The target was a HigA family addiction module antidote protein.

Target sequence: MFTLQKPMHPGEFIREVYLEPLELQIGTFAEKLGVDTSTVSRLVNQKADLSYEMALRLSKALGRSADSWMKMQIAYGLYRAQDKVNLEEVEVVYRPRNLDAPEKQVHEFYENI

Starting minibinder sequence: DAEEILKELKEVVENGTNDPVKLRKQIKRKYKKSKPARKDWTPAEKRKYKALIRLIIKKLQELLQ

Co-folded model of the target and the binder:
Amino acid sequence: MFTLQKPMHPGEFIREVYLEPLELQIGTFAEKLGVDTSTVSRLVNQKADLSYEMALRLSKALGRSADSWMKMQIAYGLYRAQDKVNLEEVEVVYRPRNLDAPEKQVHEFYENI
Amino acid sequence: DAEEILKELKEVVENGTNDPVKLRKQIKRKYKKSKPARKDWTPAEKRKYKALIRLIIKKLQELLQ
């Protein structure tokens, strides 16, 4: 269980797993992706979030599904948002009536497939 | 030494961890460890390094699906 572990920014993952080990320059990578070098630079230096469009480009250029790339961004984004949101000011509008919610456990199983 | 570093990479490919977090960290560690020496390697040694790195990346991608 990794409740204390900070998720990796997608740009950090790209830099550490692909660019650095393969000695692929940011400018060359941006050219392969069909975007400006500054766009890639901001992503790999963690100055920008991963966009849906970039996830599609990455899925073709590097592999893995675009969905897989966006899941990494979602984990990072939610981790960062925890420090910026004050949940104490948020009121509960609906509390689920969870009487024997086997469907909840089953749905969570299917979500992990 | 190129021979030793390439042998270590081959061991990661063949007998390395199946834990994607550990494997990603191994890629980073091996890249950083070898970087100072790689400038003096022959073109053949550099090609073998790149081939082994690509195999490790492929393994990581399969584990992360």
């Amino acid at each position: 269980m990794f409740t204390l572990q900070k998720p990796m920014h997608p740009g950090e993952f790209i830099r550490e797993v692909y660019l650095e080990p393969l000695e692929l320059q940011i400018g060359t990578f941006a050219e392969k992706l069909g975007v400006d070098t500054s766009t890639v630079s901001r992503l790999v230096n963690q100055k920008a979030d991963l966009s849906y469009e970039m996830a599609l480009r990455l899925s073709k250029a590097l592999g893995r599904s675009a969905d897989s790339w966006m899941k990494m961004q979602i984990a990072y984004g939610l981790y960062r948002a925890q420090d910026k949101v004050n949940l104490e000011e948020v009121e509960v509008v609906y509390r689920p009536r969870n009487l024997d919610a086997p469907e909840k456990q089953v749905h969570e199983f299917y979500e992990n497939i | 030494d190129a021979e030793e570093i390439l042998k270590e990479l081959k061991e990661v490919v063949e007998n390395g961890t199946n834990d994607p977090v550990k494997l990603r960290k191994q890629i980073k560690r091996k890249y950083k460890k070898s970087k100072p020496a790689r400038k003096d390697w022959t073109p053949a040694e550099k090609r073998k390094y790149k081939a082994l790195i690509r195999l490790i990346i492929k393994k990581l991608q399969e584990l992360l699906q």

However plausible, the structures and binding effects described here were computed, not measured.

Round 1 tested p.Leu60Trp in binder helix 3, where the leucine packed against target Val17. Predicted affinity was much lower. No reliable complex emerged, perhaps because the indole was too bulky to fit beside the target helix.

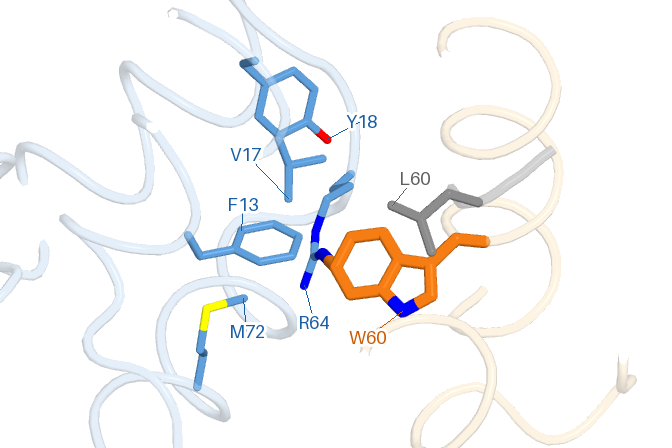
The p.Leu60Trp site near target Phe13, Val17 and Tyr18, with the old side chain gray, the new one orange and target residues blue. These views use one predicted model apiece and draw its polar contacts as dashes; the description keeps to bonds found in a majority of the models.

Round 2 combined p.Ile27Arg + p.Arg38Phe + p.Tyr49Met. Binder Ile27 rested on target Pro21, Tyr49 grazed the same proline, and Arg38 formed a salt bridge with target Glu23. The combination was computed to be strongly unfavorable, and its placement was uncertain. Adding charge at a nonpolar contact or removing the ion pair could have been responsible.

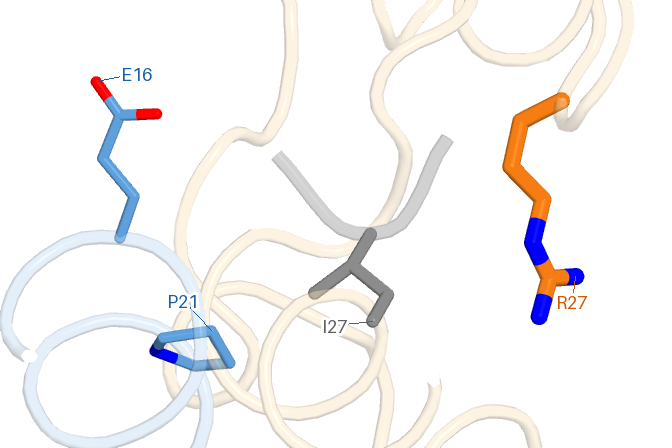
The p.Ile27Arg edit, overlaid on the earlier pose, with target Glu16 and Pro21.

Round 3 introduced p.Arg24Glu + p.Leu60Phe + p.Leu64Phe. Arg24, in binder helix 2, lay against target Met8, Phe13 and Val17 and paired with Glu16. Binder Leu60 touched target Val17, and Leu64 touched target Phe13 and Arg64. This was a far poorer predicted binder, without a dependable pose. Repulsion from Glu16 and crowding by two new rings were both plausible causes.

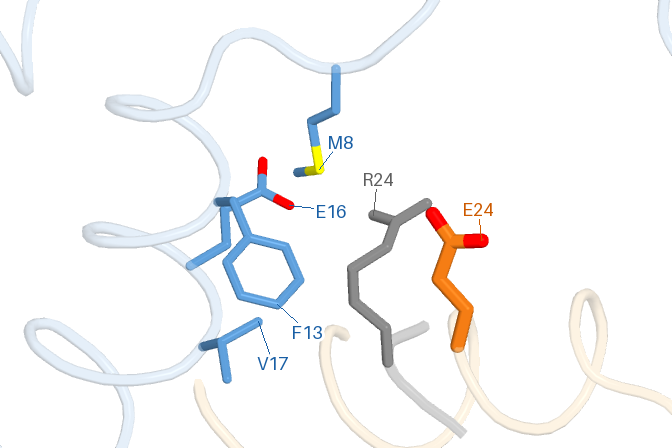
The p.Arg24Glu edit, superposed on the earlier pose, with target Met8, Phe13, Glu16 and Val17.

Round 4 applied p.Lys50Leu + p.Ile53Met + p.Gln61Ala along binder helix 3. Lys50 only brushed target Leu22 and Glu23, Ile53 sat on target Pro21 and Leu22, and Gln61 touched target Tyr18 and Arg64, hydrogen bonding to the tyrosine. The set was predicted to be beneficial and became the template. Leu50 now packed on target Leu22, which binder Arg54 no longer touched. Met53 kept both contacts, while Ala61 retained only Arg64. Better nonpolar coverage of Leu22 may have outweighed the lost hydrogen bond, although no edit was tested alone.

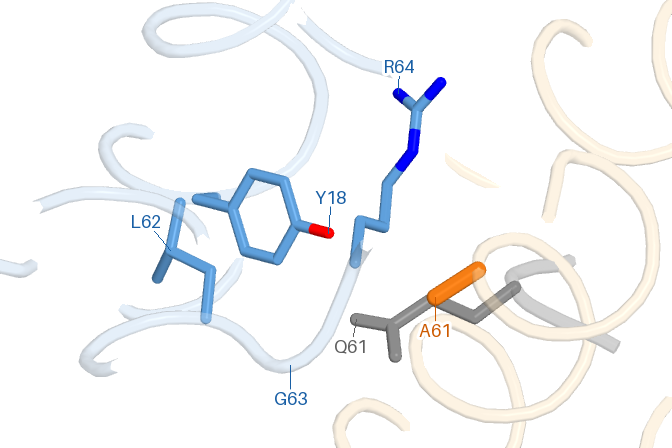
The p.Gln61Ala site with target Tyr18, Leu62, Gly63 and Arg64.

In round 5, p.Lys28Arg replaced a helix 2 lysine that packed and formed a salt bridge with target Glu16. The edit was predicted to be highly deleterious, and no convincing arrangement was found. Charge was conserved, so the broader guanidinium group may have fitted poorly where the slender lysine had.

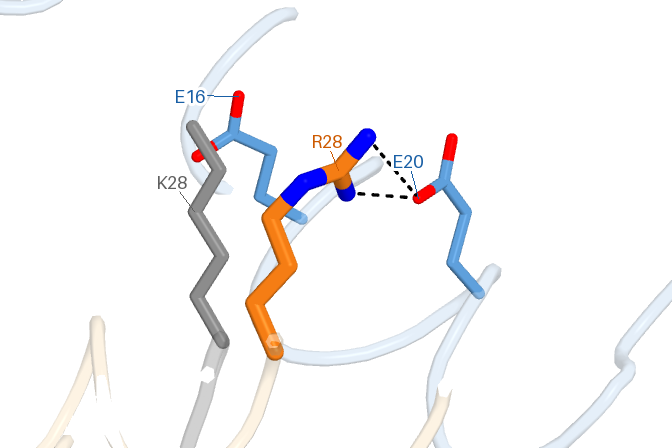
The p.Lys28Arg site with target Glu16 and Glu20.

Round 6 made p.Ile57Tyr at a helix 3 residue nestled among target Val17, Tyr18 and Leu22. Predicted affinity fell sharply, leaving the binding mode unresolved. This hydrophobic cluster probably suited a compact, branched side chain better than a long phenol.

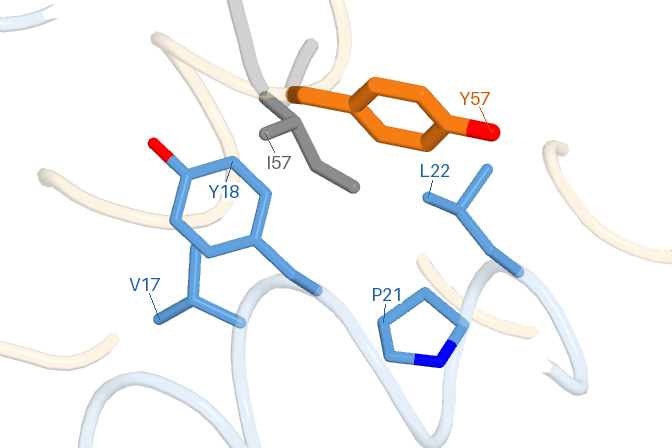
The p.Ile57Tyr site with target Val17, Tyr18, Pro21 and Leu22.

Round 7 paired p.Tyr31Met + p.Arg38Asn. Binder Tyr31 lay across target Glu20 and Pro21, and Arg38 supplied the salt bridge to target Glu23. The pair was computed to be very unfavorable and could not be placed reliably. Losing the ring against proline, the positive charge, or both may have mattered.

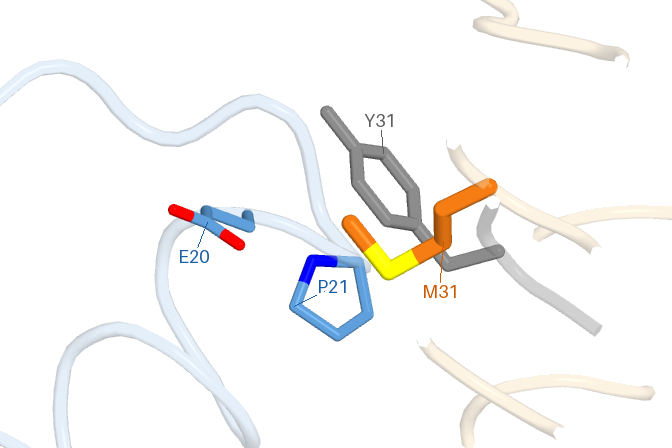
The p.Tyr31Met site with target Glu20 and Pro21.

In round 8, p.Gln65Leu altered the binder's C-terminal residue, which hydrogen bonded to the backbone of target Ser65. The variant was a much poorer predicted binder, with no settled pose. A leucine side chain cannot make that bond, though so large an effect from a terminal residue was hard to explain.

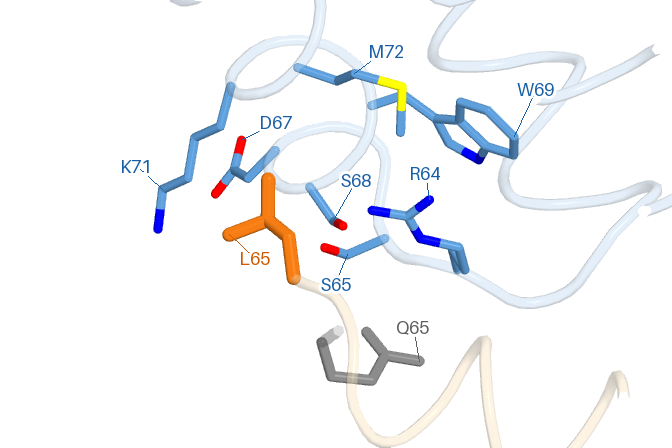
The p.Gln65Leu edit, overlaid on the earlier pose, with target Arg64, Ser65, Asp67 and Ser68.

Round 9 brought together p.Ile27Val + p.Tyr31Phe + p.Leu50Asp. These binder positions contacted target Pro21, Glu20 with Pro21, and Leu22, respectively. Predicted affinity was far lower and the interface ill defined. A carboxylate facing Leu22, near acidic Glu23, was the likeliest liability, but the two subtler edits could also have contributed.

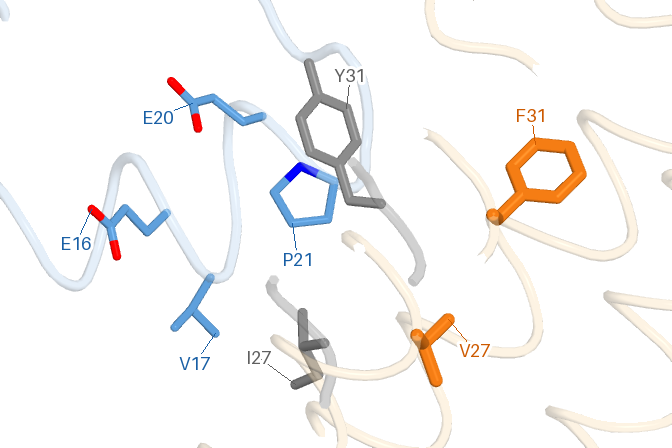
The p.Tyr31Phe + p.Ile27Val edits, superposed on the earlier pose, with target Glu16, Val17, Glu20 and Pro21.

Round 10 tested p.Ile57Met, again at the binder residue touching target Val17, Tyr18 and Leu22. It was predicted to be severely deleterious and gave no trustworthy complex. Together with the tyrosine result, this suggested that the site required isoleucine's shape as well as its hydrophobicity.

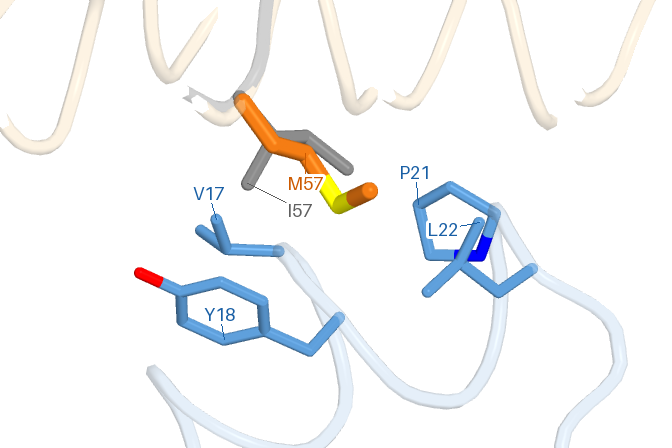
The p.Ile57Met site with target Val17, Tyr18, Pro21 and Leu22.

Round 11 introduced p.Asp1Ser + p.Ala51Ser, at the binder's N terminus and in helix 3. Neither original residue touched the target consistently. The pair was computed to be favorable and was carried into the template. Neither serine made a lasting contact, so the interface did not explain the gain.

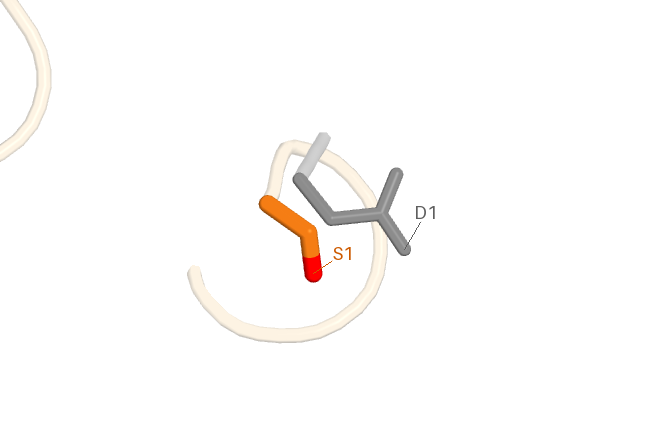
The p.Asp1Ser site, with no target residue near enough to be drawn.

In round 12, p.Met53His changed the binder residue covering target Pro21 and Leu22. Predicted affinity dropped steeply, and no clear pose remained. A rigid, polar imidazole presumably matched this nonpolar surface less well than either methionine or the original isoleucine.

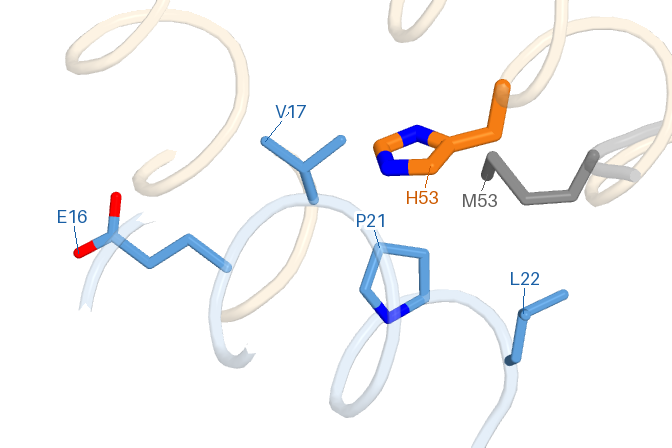
The p.Met53His site with target Glu16, Val17, Pro21 and Leu22.

Round 13 combined p.Leu50Ser + p.Leu60Arg. In the template, Leu50 packed on target Leu22, and Leu60 on target Phe13 and Val17. The result was a far poorer predicted binder of uncertain orientation. Serine would offer Leu22 little surface, and arginine would bring bulk and charge to a hydrophobic patch. Either could have been enough.

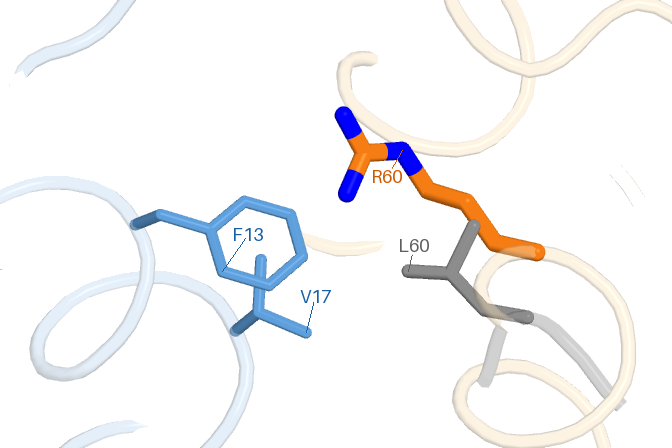
The p.Leu60Arg site with target Phe13 and Val17.

Round 14 made p.Leu50Met alone, at the binder's contact with target Leu22. The edit was computed to be unfavorable. Methionine still packed on Leu22, so the contacts gave no clear explanation, but a branched, less flexible side chain may have fitted more snugly.

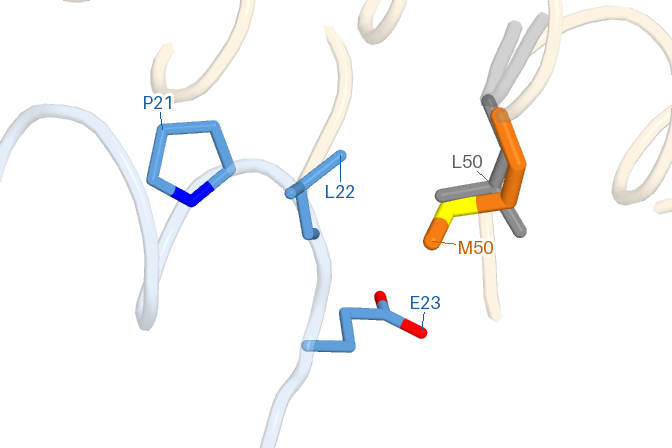
The p.Leu50Met site with target Pro21, Leu22 and Glu23.

In round 15, p.Ala61Glu replaced a binder alanine that touched only target Arg64. Predicted affinity was higher, and the variant became the template. Glu61 packed against target Tyr18, Gly63 and Arg64, and hydrogen bonded to Tyr18 and the Gly63 backbone. Elsewhere, binder Arg24 regained its salt bridge with target Glu16. The carboxylate probably suited this site because it could accept both hydrogen bonds near a positively charged arginine.

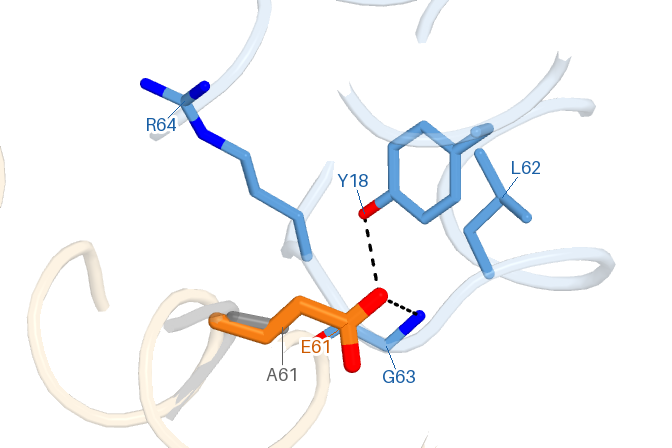
The p.Ala61Glu site with target Tyr18, Leu62, Gly63 and Arg64.

Round 16 tested p.Glu61Gln, exchanging the binder carboxylate that engaged target Tyr18, Gly63 and Arg64 for an amide. It was predicted to be deleterious. Gln61 kept the Tyr18 hydrogen bond and the packing on Tyr18 and Arg64, but lost Gly63. A backbone hydrogen bond between binder Leu64 and target Ser68 also disappeared. The side chains being similar in size, charge and the Gly63 bond likely accounted for glutamate's advantage.

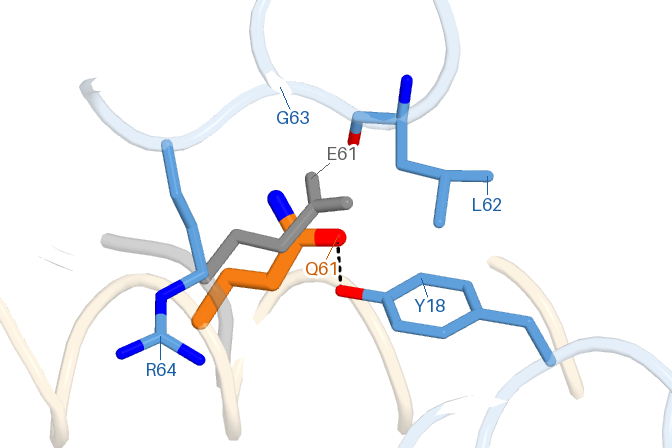
The p.Glu61Gln site with target Tyr18, Leu62, Gly63 and Arg64.

The best design came from round 15 and carried p.Asp1Ser + p.Lys50Leu + p.Ala51Ser + p.Ile53Met + p.Gln61Glu relative to the start. Its predicted affinity was far higher, and its interface was modelled with confidence.

Final sequence: SAEEILKELKEVVENGTNDPVKLRKQIKRKYKKSKPARKDWTPAEKRKYLSLMRLIIKKLEELLQ

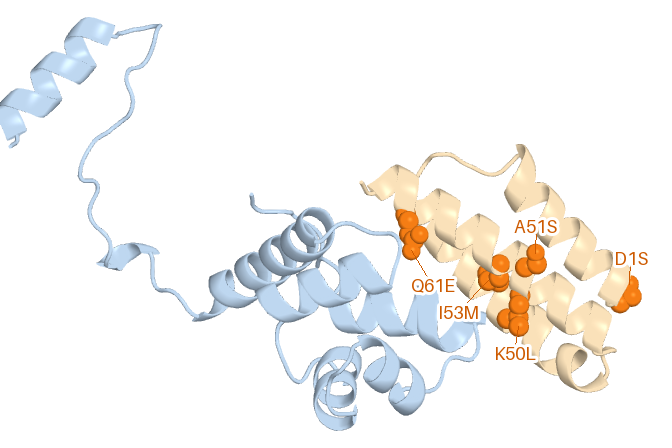
The final complex, with the target pale blue, the binder pale orange and side chains differing from the start as orange spheres.

Overall, the predictions favored covering target Phe13, Val17, Tyr18, Pro21 and Leu22 with closely fitted aliphatic side chains: binder Ile27, Leu50, Met53, Ile57, Leu60 and Leu64. Binder Tyr31 added a ring against target Pro21, and Tyr49 hydrogen bonded to that proline's backbone. At the margins, they favored basic binder residues facing target Glu16 (Arg24 and Lys28) and Glu23 (Arg38), and glutamate at binder position 61 to engage target Tyr18 and the Gly63 backbone. Support for positions 24, 27, 31, 38, 49 and 64 rested only on contacts and combined edits.

The predictions argued against large aromatics at binder positions 57 and 60, polar residues facing target Pro21 and Leu22, and leucine in place of binder Gln65. Even conservative swaps, namely arginine at binder position 28, methionine at 50 or 57 and glutamine at 61, lowered predicted affinity.